# Interface chemistry of a minibinder against a Pandoraea DUF4376 protein

The target is a DUF4376 domain-containing protein from Pandoraea, possibly represented here by a single domain. Its site is mainly helical, with leucines and aromatic side chains lying among small and polar residues.

Target sequence: MGYAINQSNGFRAVDAASDCNSDEAYYVALPSPWPPAPTLSEAQKSQNALIDSTYLTATQLDVTYTTGAGVTKTYQADCGGATGLDSQSVLLKAVTGYGLAGAVPPDFIWKSADNTLVAFTLDDLKGLYSVMLAQGSAAFAKRATLKASIAAAKTIDAVERIIWE

Starting minibinder, 82 residues: DDDEKEVKKLYKKAVQKLKDLIKFIKENFGDKLDKLEKRIEELIKQTEEDFKNYPYPPFLKPFLKVVLDFADKIKEQLEKNN

Modelled complex:
Amino acid sequence: MGYAINQSNGFRAVDAASDCNSDEAYYVALPSPWPPAPTLSEAQKSQNALIDSTYLTATQLDVTYTTGAGVTKTYQADCGGATGLDSQSVLLKAVTGYGLAGAVPPDFIWKSADNTLVAFTLDDLKGLYSVMLAQGSAAFAKRATLKASIAAAKTIDAVERIIWE
Amino acid sequence: DDDEKEVKKLYKKAVQKLKDLIKFIKENFGDKLDKLEKRIEELIKQTEEDFKNYPYPPFLKPFLKVVLDFADKIKEQLEKNN
Repeated sequence: MGYAINQSNGFRAVDAASDCNSDEAYYVALPSPWPPAPTLSEAQKSQNALIDSTYLTATQLDVTYTTGAGVTKTYQADCGGATGLDSQSVLLKAVTGYGLAGAVPPDFIWKSADNTLVAFTLDDLKGLYSVMLAQGSAAFAKRATLKASIAAAKTIDAVERIIWE
Repeated sequence: DDDEKEVKKLYKKAVQKLKDLIKFIKENFGDKLDKLEKRIEELIKQTEEDFKNYPYPPFLKPFLKVVLDFADKIKEQLEKNN
């Protein structure tokens, strides 16, 4: 009873060394430490992926906006929907289309994150757009700063200390 | 990266297309569409400010594509009605 370990550190239990494939090495027990410590390059790749995941979440957090009439609500800021029906895509089309038309329709409303219908002017659409853009741009700049720090780090410990929070 | 290059290319194309649309309106409609021209000028200003102040390619890239699409549709509609 032992283990077959492939070149990607995948492992499976086997009865004998003869059960290993040509790309596998036989071990009576998993080597210690297991899994093997990453190289600096591997640690950097892993940390970059963590930063990218957190960055995507940060660009899509609900935003707070107060209309010109003084109504404060939060608004969804999801993006990347295949149908173009995500909150950012719908807002982009509304701001651009009504901006070119010069006005929103009478009694125009926009839906907040808690499903409340809020009276919106064209200036309110532009204001909400600006808040979403500022959030995404700030997250994008933070991502760039953290990735530069990860690239400059000289040890695995230094890499792993570079976090979003 | 590739998104930054694409956004810059889209930005230059969008601004130029909007400026060409203003020129087309002035040449073919005179001052009859002054309000539309003003709103196009405001969109150019917004696009330039967003590109300079908020270099956020995942947002700007879809925005610039929307601007290009509206510019094309407006020109097509004006050509049909001229």

All structures and changes in binding described here are predicted, and none is measured. Each design mutates the best binder so far, called the incumbent, and mutated positions always belong to the binder.

## 1. P57I and P62F

In binder helix 3, Pro57 rests against target Phe140, while Pro62 grazes target Leu92. Under the P57I/P62F variant, interaction is predicted to be strongly disfavoured. No reliable binding mode emerges. Added bulk or altered backbone geometry could be responsible.

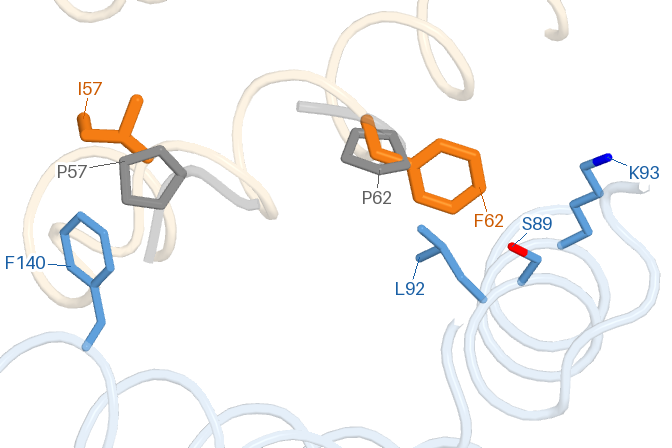
P57I and P62F near target Ser89, Leu92, Lys93 and Phe140, with old side chains gray, new ones orange and target residues blue. Throughout, dashed lines are the polar contacts of just the one model drawn; some don't hold up in repeat predictions, and the text doesn't count them.

## 2. R39K and Y56D

Binder Arg39 hydrogen-bonds to the backbone of target Leu100, and loop residue Tyr56 spans target Tyr55, Thr59, Leu133, Gly136, Ser137 and Phe140. Against the incumbent, R39K/Y56D is expected to bind far more weakly. Its placement is uncertain. Lysine may miss the backbone bond, or aspartate may bury a charge unfavourably.

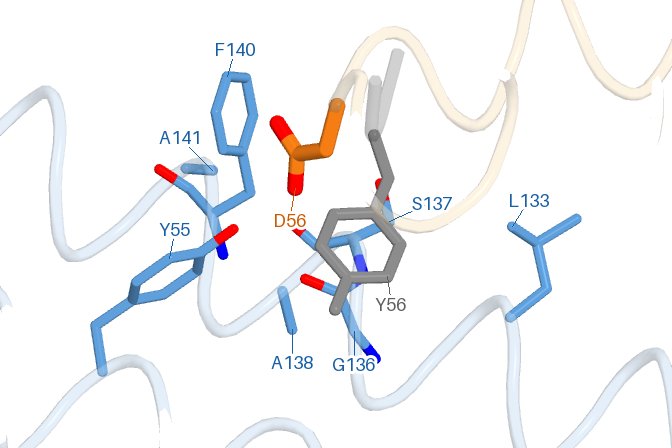
Y56D, superimposed on the earlier pose, near target Tyr55, Leu133, Ser137 and Phe140.

## 3. Y56N

The same broadly packed tyrosine now changes alone. Engineered into the incumbent, Y56N tightens predicted binding and is carried forward. Asn56 hydrogen-bonds to target Tyr55 and still touches Gly136 and Ser137. Binder Pro58 gains packing against target Tyr55, as do Pro62 and Val66 against target Leu92. The smaller, neutral amide probably lets helix 3 settle closer.

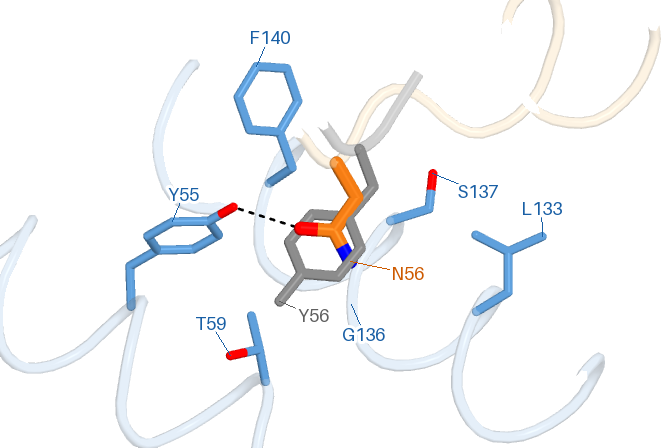
Y56N among target Tyr55, Gly136, Ser137 and Phe140.

## 4. L43Y

Leu43, in binder helix 2, lies against target Leu100. L43Y, compared with the incumbent, is predicted to reduce affinity sharply. No dependable complex results, perhaps because the phenol ring crowds a space suited to smaller aliphatic groups.

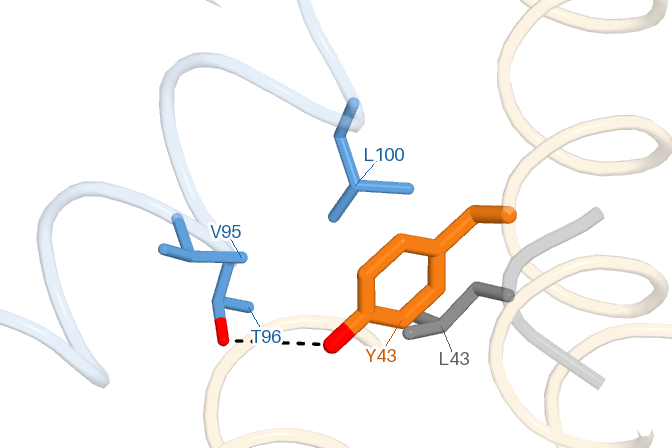
L43Y near target Val95, Thr96 and Leu100.

## 5. V7A

Val7, in binder helix 1, has no persistent target contact. With V7A, modelled interaction is heavily disfavoured, and the binder cannot be placed reliably. Interface contacts do not explain this, though valine may support the binder's own fold.

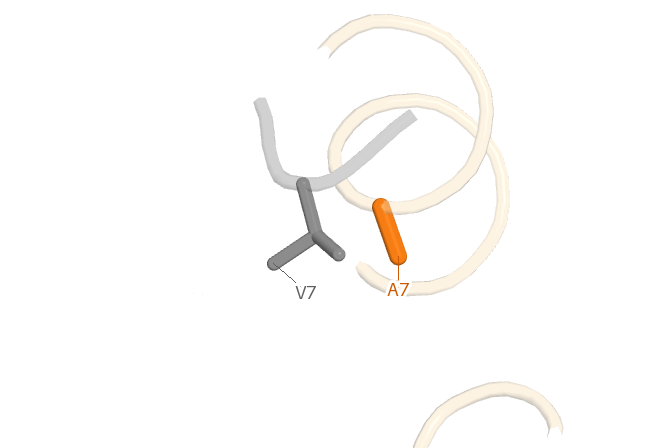
V7A, with no target residue close enough to draw.

## 6. Y54I and F70Q

Binder loop residue Tyr54 covers target Leu133, Ala134 and Ser137, while Phe70 in helix 3 covers target Lys93, Thr96, Gly97 and Leu100. Y54I/F70Q is computed to bind much more weakly than the incumbent. No convincing arrangement remains. Lost aromatic packing is a possible cause, but the mutations are not separated here.

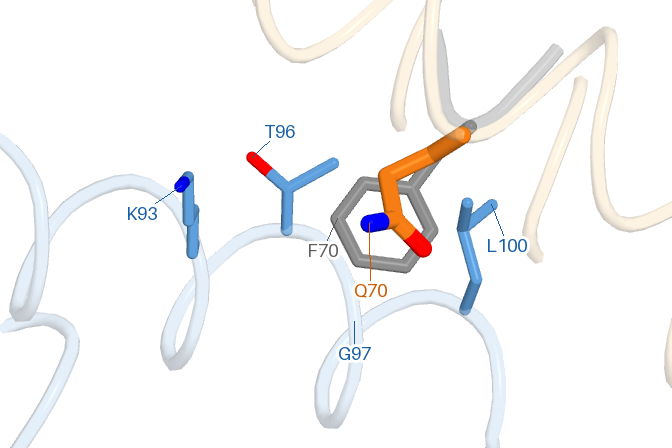
F70Q facing target Lys93, Thr96, Gly97 and Leu100.

## 7. F59W and F70V

Phe59, in binder helix 3, sits among target Gln88, Leu92, Tyr129, Met132 and Leu133, and Phe70 covers the patch around target Thr96. Introduced together, F59W and F70V greatly loosen predicted binding. The bound geometry is unresolved. Tryptophan may overfill its pocket, or β-branched valine may weaken the helix.

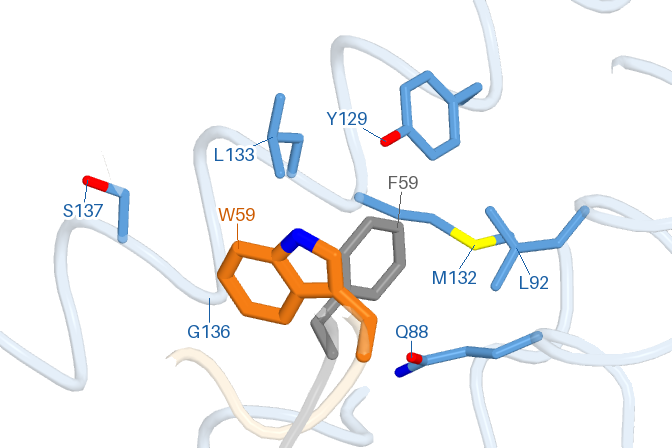
F59W among target Gln88, Leu92, Tyr129, Met132 and Leu133.

## 8. V67E

Val67, in binder helix 3, only brushes target Thr96. V67E is predicted to lower affinity substantially. Glutamate makes equally marginal contact, but packing is lost between binder Asp50 and target Tyr129, and between binder Val66 and target Leu92. The charge may disturb how the binder's helices sit together.

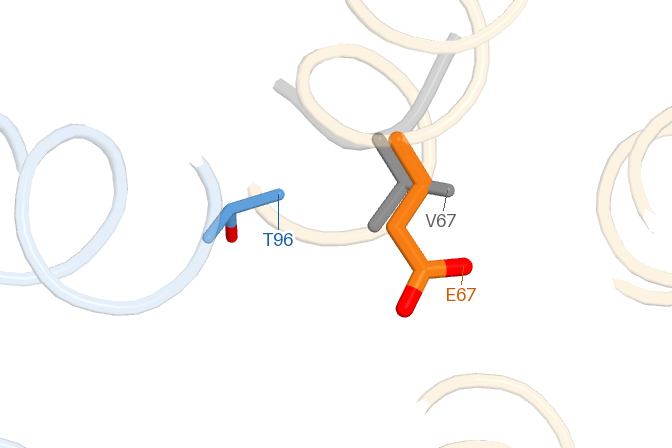
V67E beside target Thr96.

## 9. N53E and P57S

Asn53, in binder helix 2, skims target Ser137, and Pro57 meets target Phe140. Under N53E/P57S, predicted interaction is essentially unaffected, so the incumbent stays. Glu53 makes no lasting contact, whereas Ser57 hydrogen-bonds to the backbone of target Leu133 and touches Ser137. Binder Pro58 exchanges target Tyr55 for Thr59 and Gly136, among other shifts whose gains and losses appear to cancel.

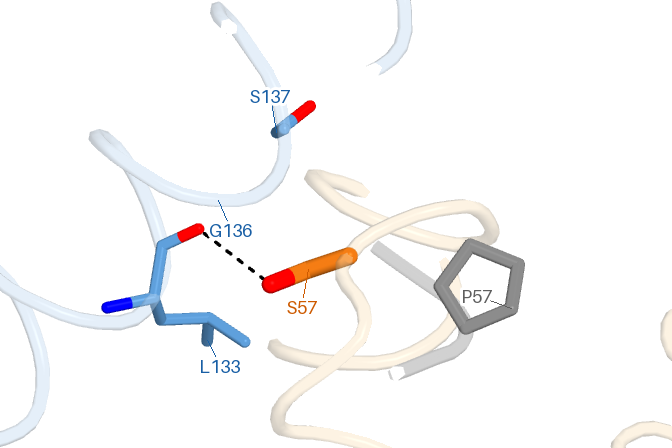
P57S, with the old binder superimposed on the new pose, near target Leu133, Gly136 and Ser137.

## 10. D50H

Asp50, in binder helix 2, hydrogen-bonds to target Tyr129 and touches Leu133. Relative to the incumbent, D50H is expected to bind far less tightly. No trustworthy pose is found, suggesting that the larger imidazole cannot replace carboxylate as the tyrosine's partner.

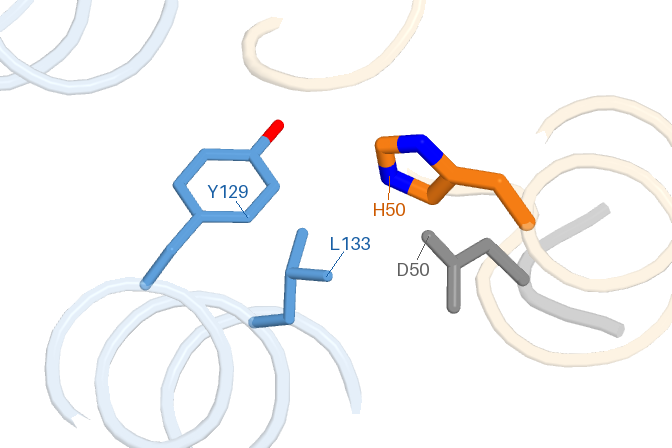
D50H beside target Tyr129 and Leu133.

## 11. Y54N and P62K

Binder Tyr54 lies over target Leu133, Ala134 and Ser137, and Pro62 against target Leu92. Built into the incumbent, Y54N and P62K greatly tighten predicted binding, and both are carried forward. Asn54 retains only the Leu133 contact. Lys62 forms a salt bridge with target Asp86, hydrogen-bonds to Ser89 and packs against Cys79. The long cationic chain plausibly reaches partners that proline cannot, although neither mutation is tested alone.

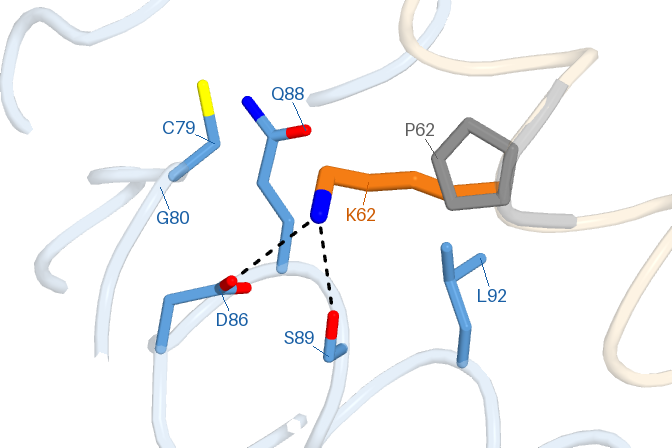
P62K near target Cys79, Asp86, Ser89 and Leu92.

## 12. N56V and F63L

In the new incumbent, Asn56 hydrogen-bonds to the backbone of target Leu133, while Phe63 in helix 3 bridges target Leu92 and Tyr129. N56V/F63L is predicted to reduce affinity severely. Val56 touches target Gly136, Ser137 and Phe140 without that bond, and Leu63 keeps only Leu92. Binder Asp1 also loses its salt bridge to target Arg143. Any of these losses could contribute.

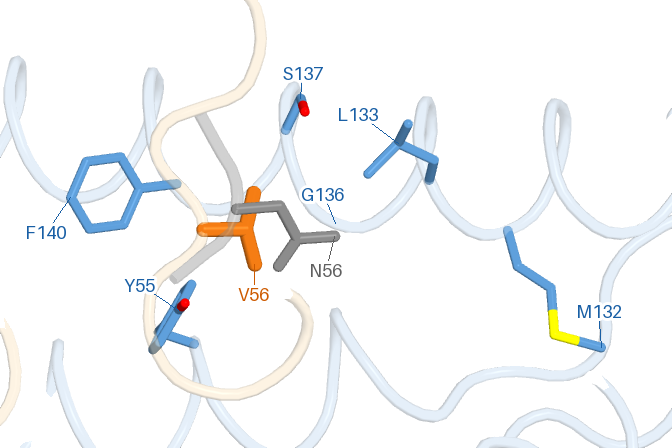
N56V near target Leu133, Gly136, Ser137 and Phe140.

## 13. L43V and Q46H

In binder helix 2, Leu43 contacts target Leu100 and Gln46 scarcely reaches target Tyr129. With L43V/Q46H, computed interaction is about unchanged, and neither mutation is kept. Val43 still meets Leu100, while His46 has no stable target partner. A smaller aliphatic group apparently suffices at position 43.

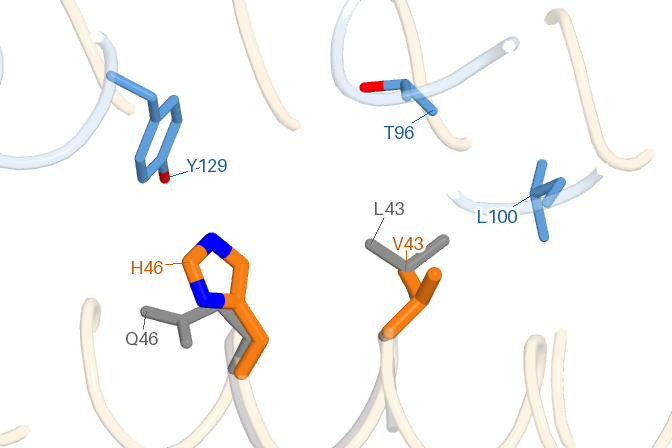
L43V and Q46H near target Thr96, Leu100 and Tyr129.

## 14. F70L

Binder Phe70 still spans target Lys93, Thr96, Gly97 and Leu100. The F70L variant is modelled to bind about as well as the incumbent, which stays. Leucine keeps only Thr96 and Leu100, suggesting that the ring's wider coverage adds little.

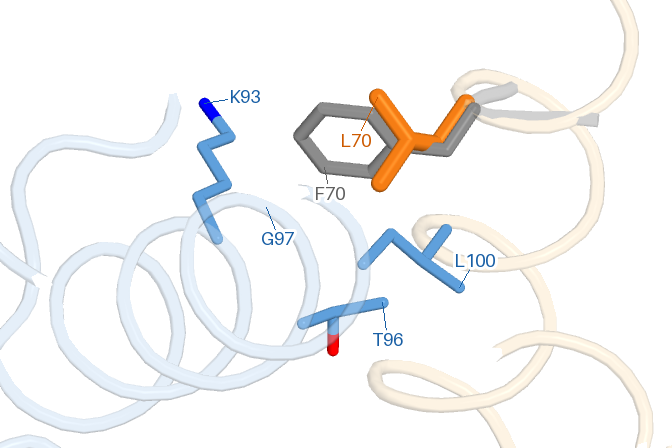
F70L opposite target Lys93, Thr96, Gly97 and Leu100.

## 15. F70Q

The same ring, lying across target Thr96 and its neighbours, is exchanged for an amide. Engineered into the incumbent, F70Q roughly preserves predicted binding and is not adopted. Glutamine also touches target Thr96 and Leu100, probably through its methylene groups. This casts suspicion on Y54I in design 6, although the background has since changed.

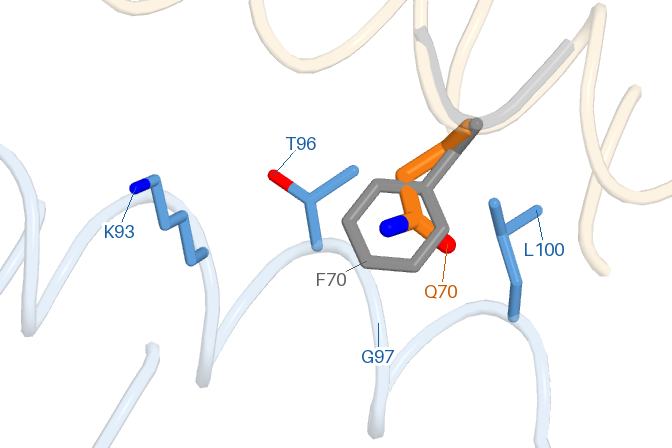
F70Q beside target Lys93, Thr96, Gly97 and Leu100.

## 16. D50L and F70N

Binder Asp50 hydrogen-bonds to target Tyr129, and Phe70 covers the Thr96 patch of the target. D50L/F70N, compared with the incumbent, is predicted to reduce affinity greatly. No credible complex emerges. Leucine cannot keep the hydrogen bond, an explanation consistent with D50H, but asparagine may also be too short at position 70.

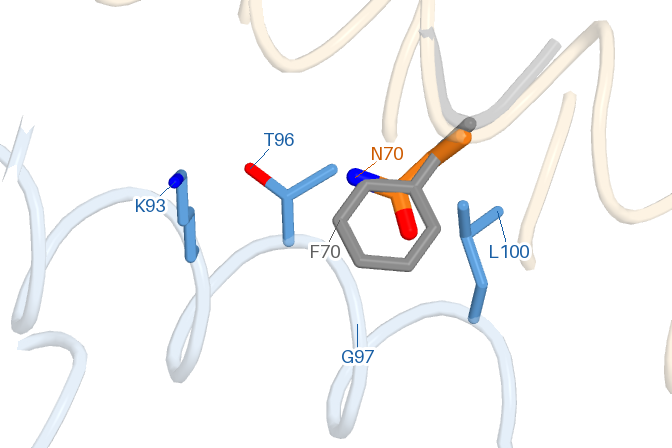
F70N near target Lys93, Thr96, Gly97 and Leu100.

## What the predictions favour

The best binder is design 11, which carries Y54N, Y56N and P62K and is predicted to bind far better than the start.

Final sequence: DDDEKEVKKLYKKAVQKLKDLIKFIKENFGDKLDKLEKRIEELIKQTEEDFKNNPNPPFLKKFLKVVLDFADKIKEQLEKNN

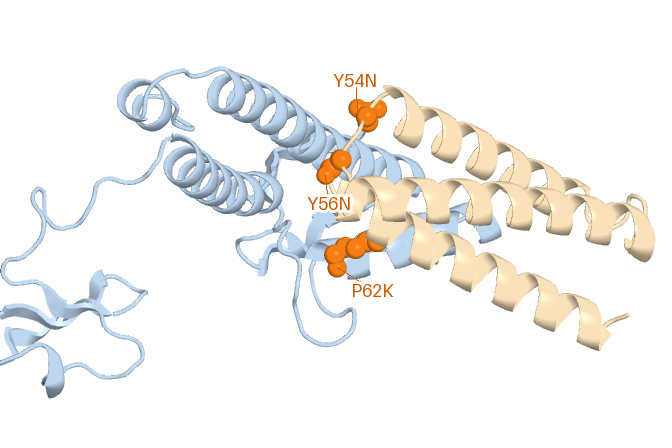
The final complex, with the target pale blue, the binder pale orange and the Y54N, Y56N and P62K side chains as orange spheres.

The predictions favour a hydrophobic centre, with binder Phe59, Phe63 and Val66 covering target Leu92 and its neighbours, bordered by specific polar contacts. A small neutral amide suits position 56, and aspartate at 50 suits target Tyr129. Lysine at 62, favoured together with Asn54, reaches target Asp86. At target Leu100, the preferred design places Arg39 on the backbone and an aliphatic residue, leucine or valine, at 43. Position 70 accepts phenylalanine, leucine or glutamine in the final background.

The predictions argue against tyrosine at 43, histidine at 50, glutamate at 67 and alanine at 7, even though the last two positions have little or no target contact. Aspartate or valine at 56, tryptophan at 59, phenylalanine at 62 and leucine at 63 also merit caution, though that evidence comes only from paired mutations.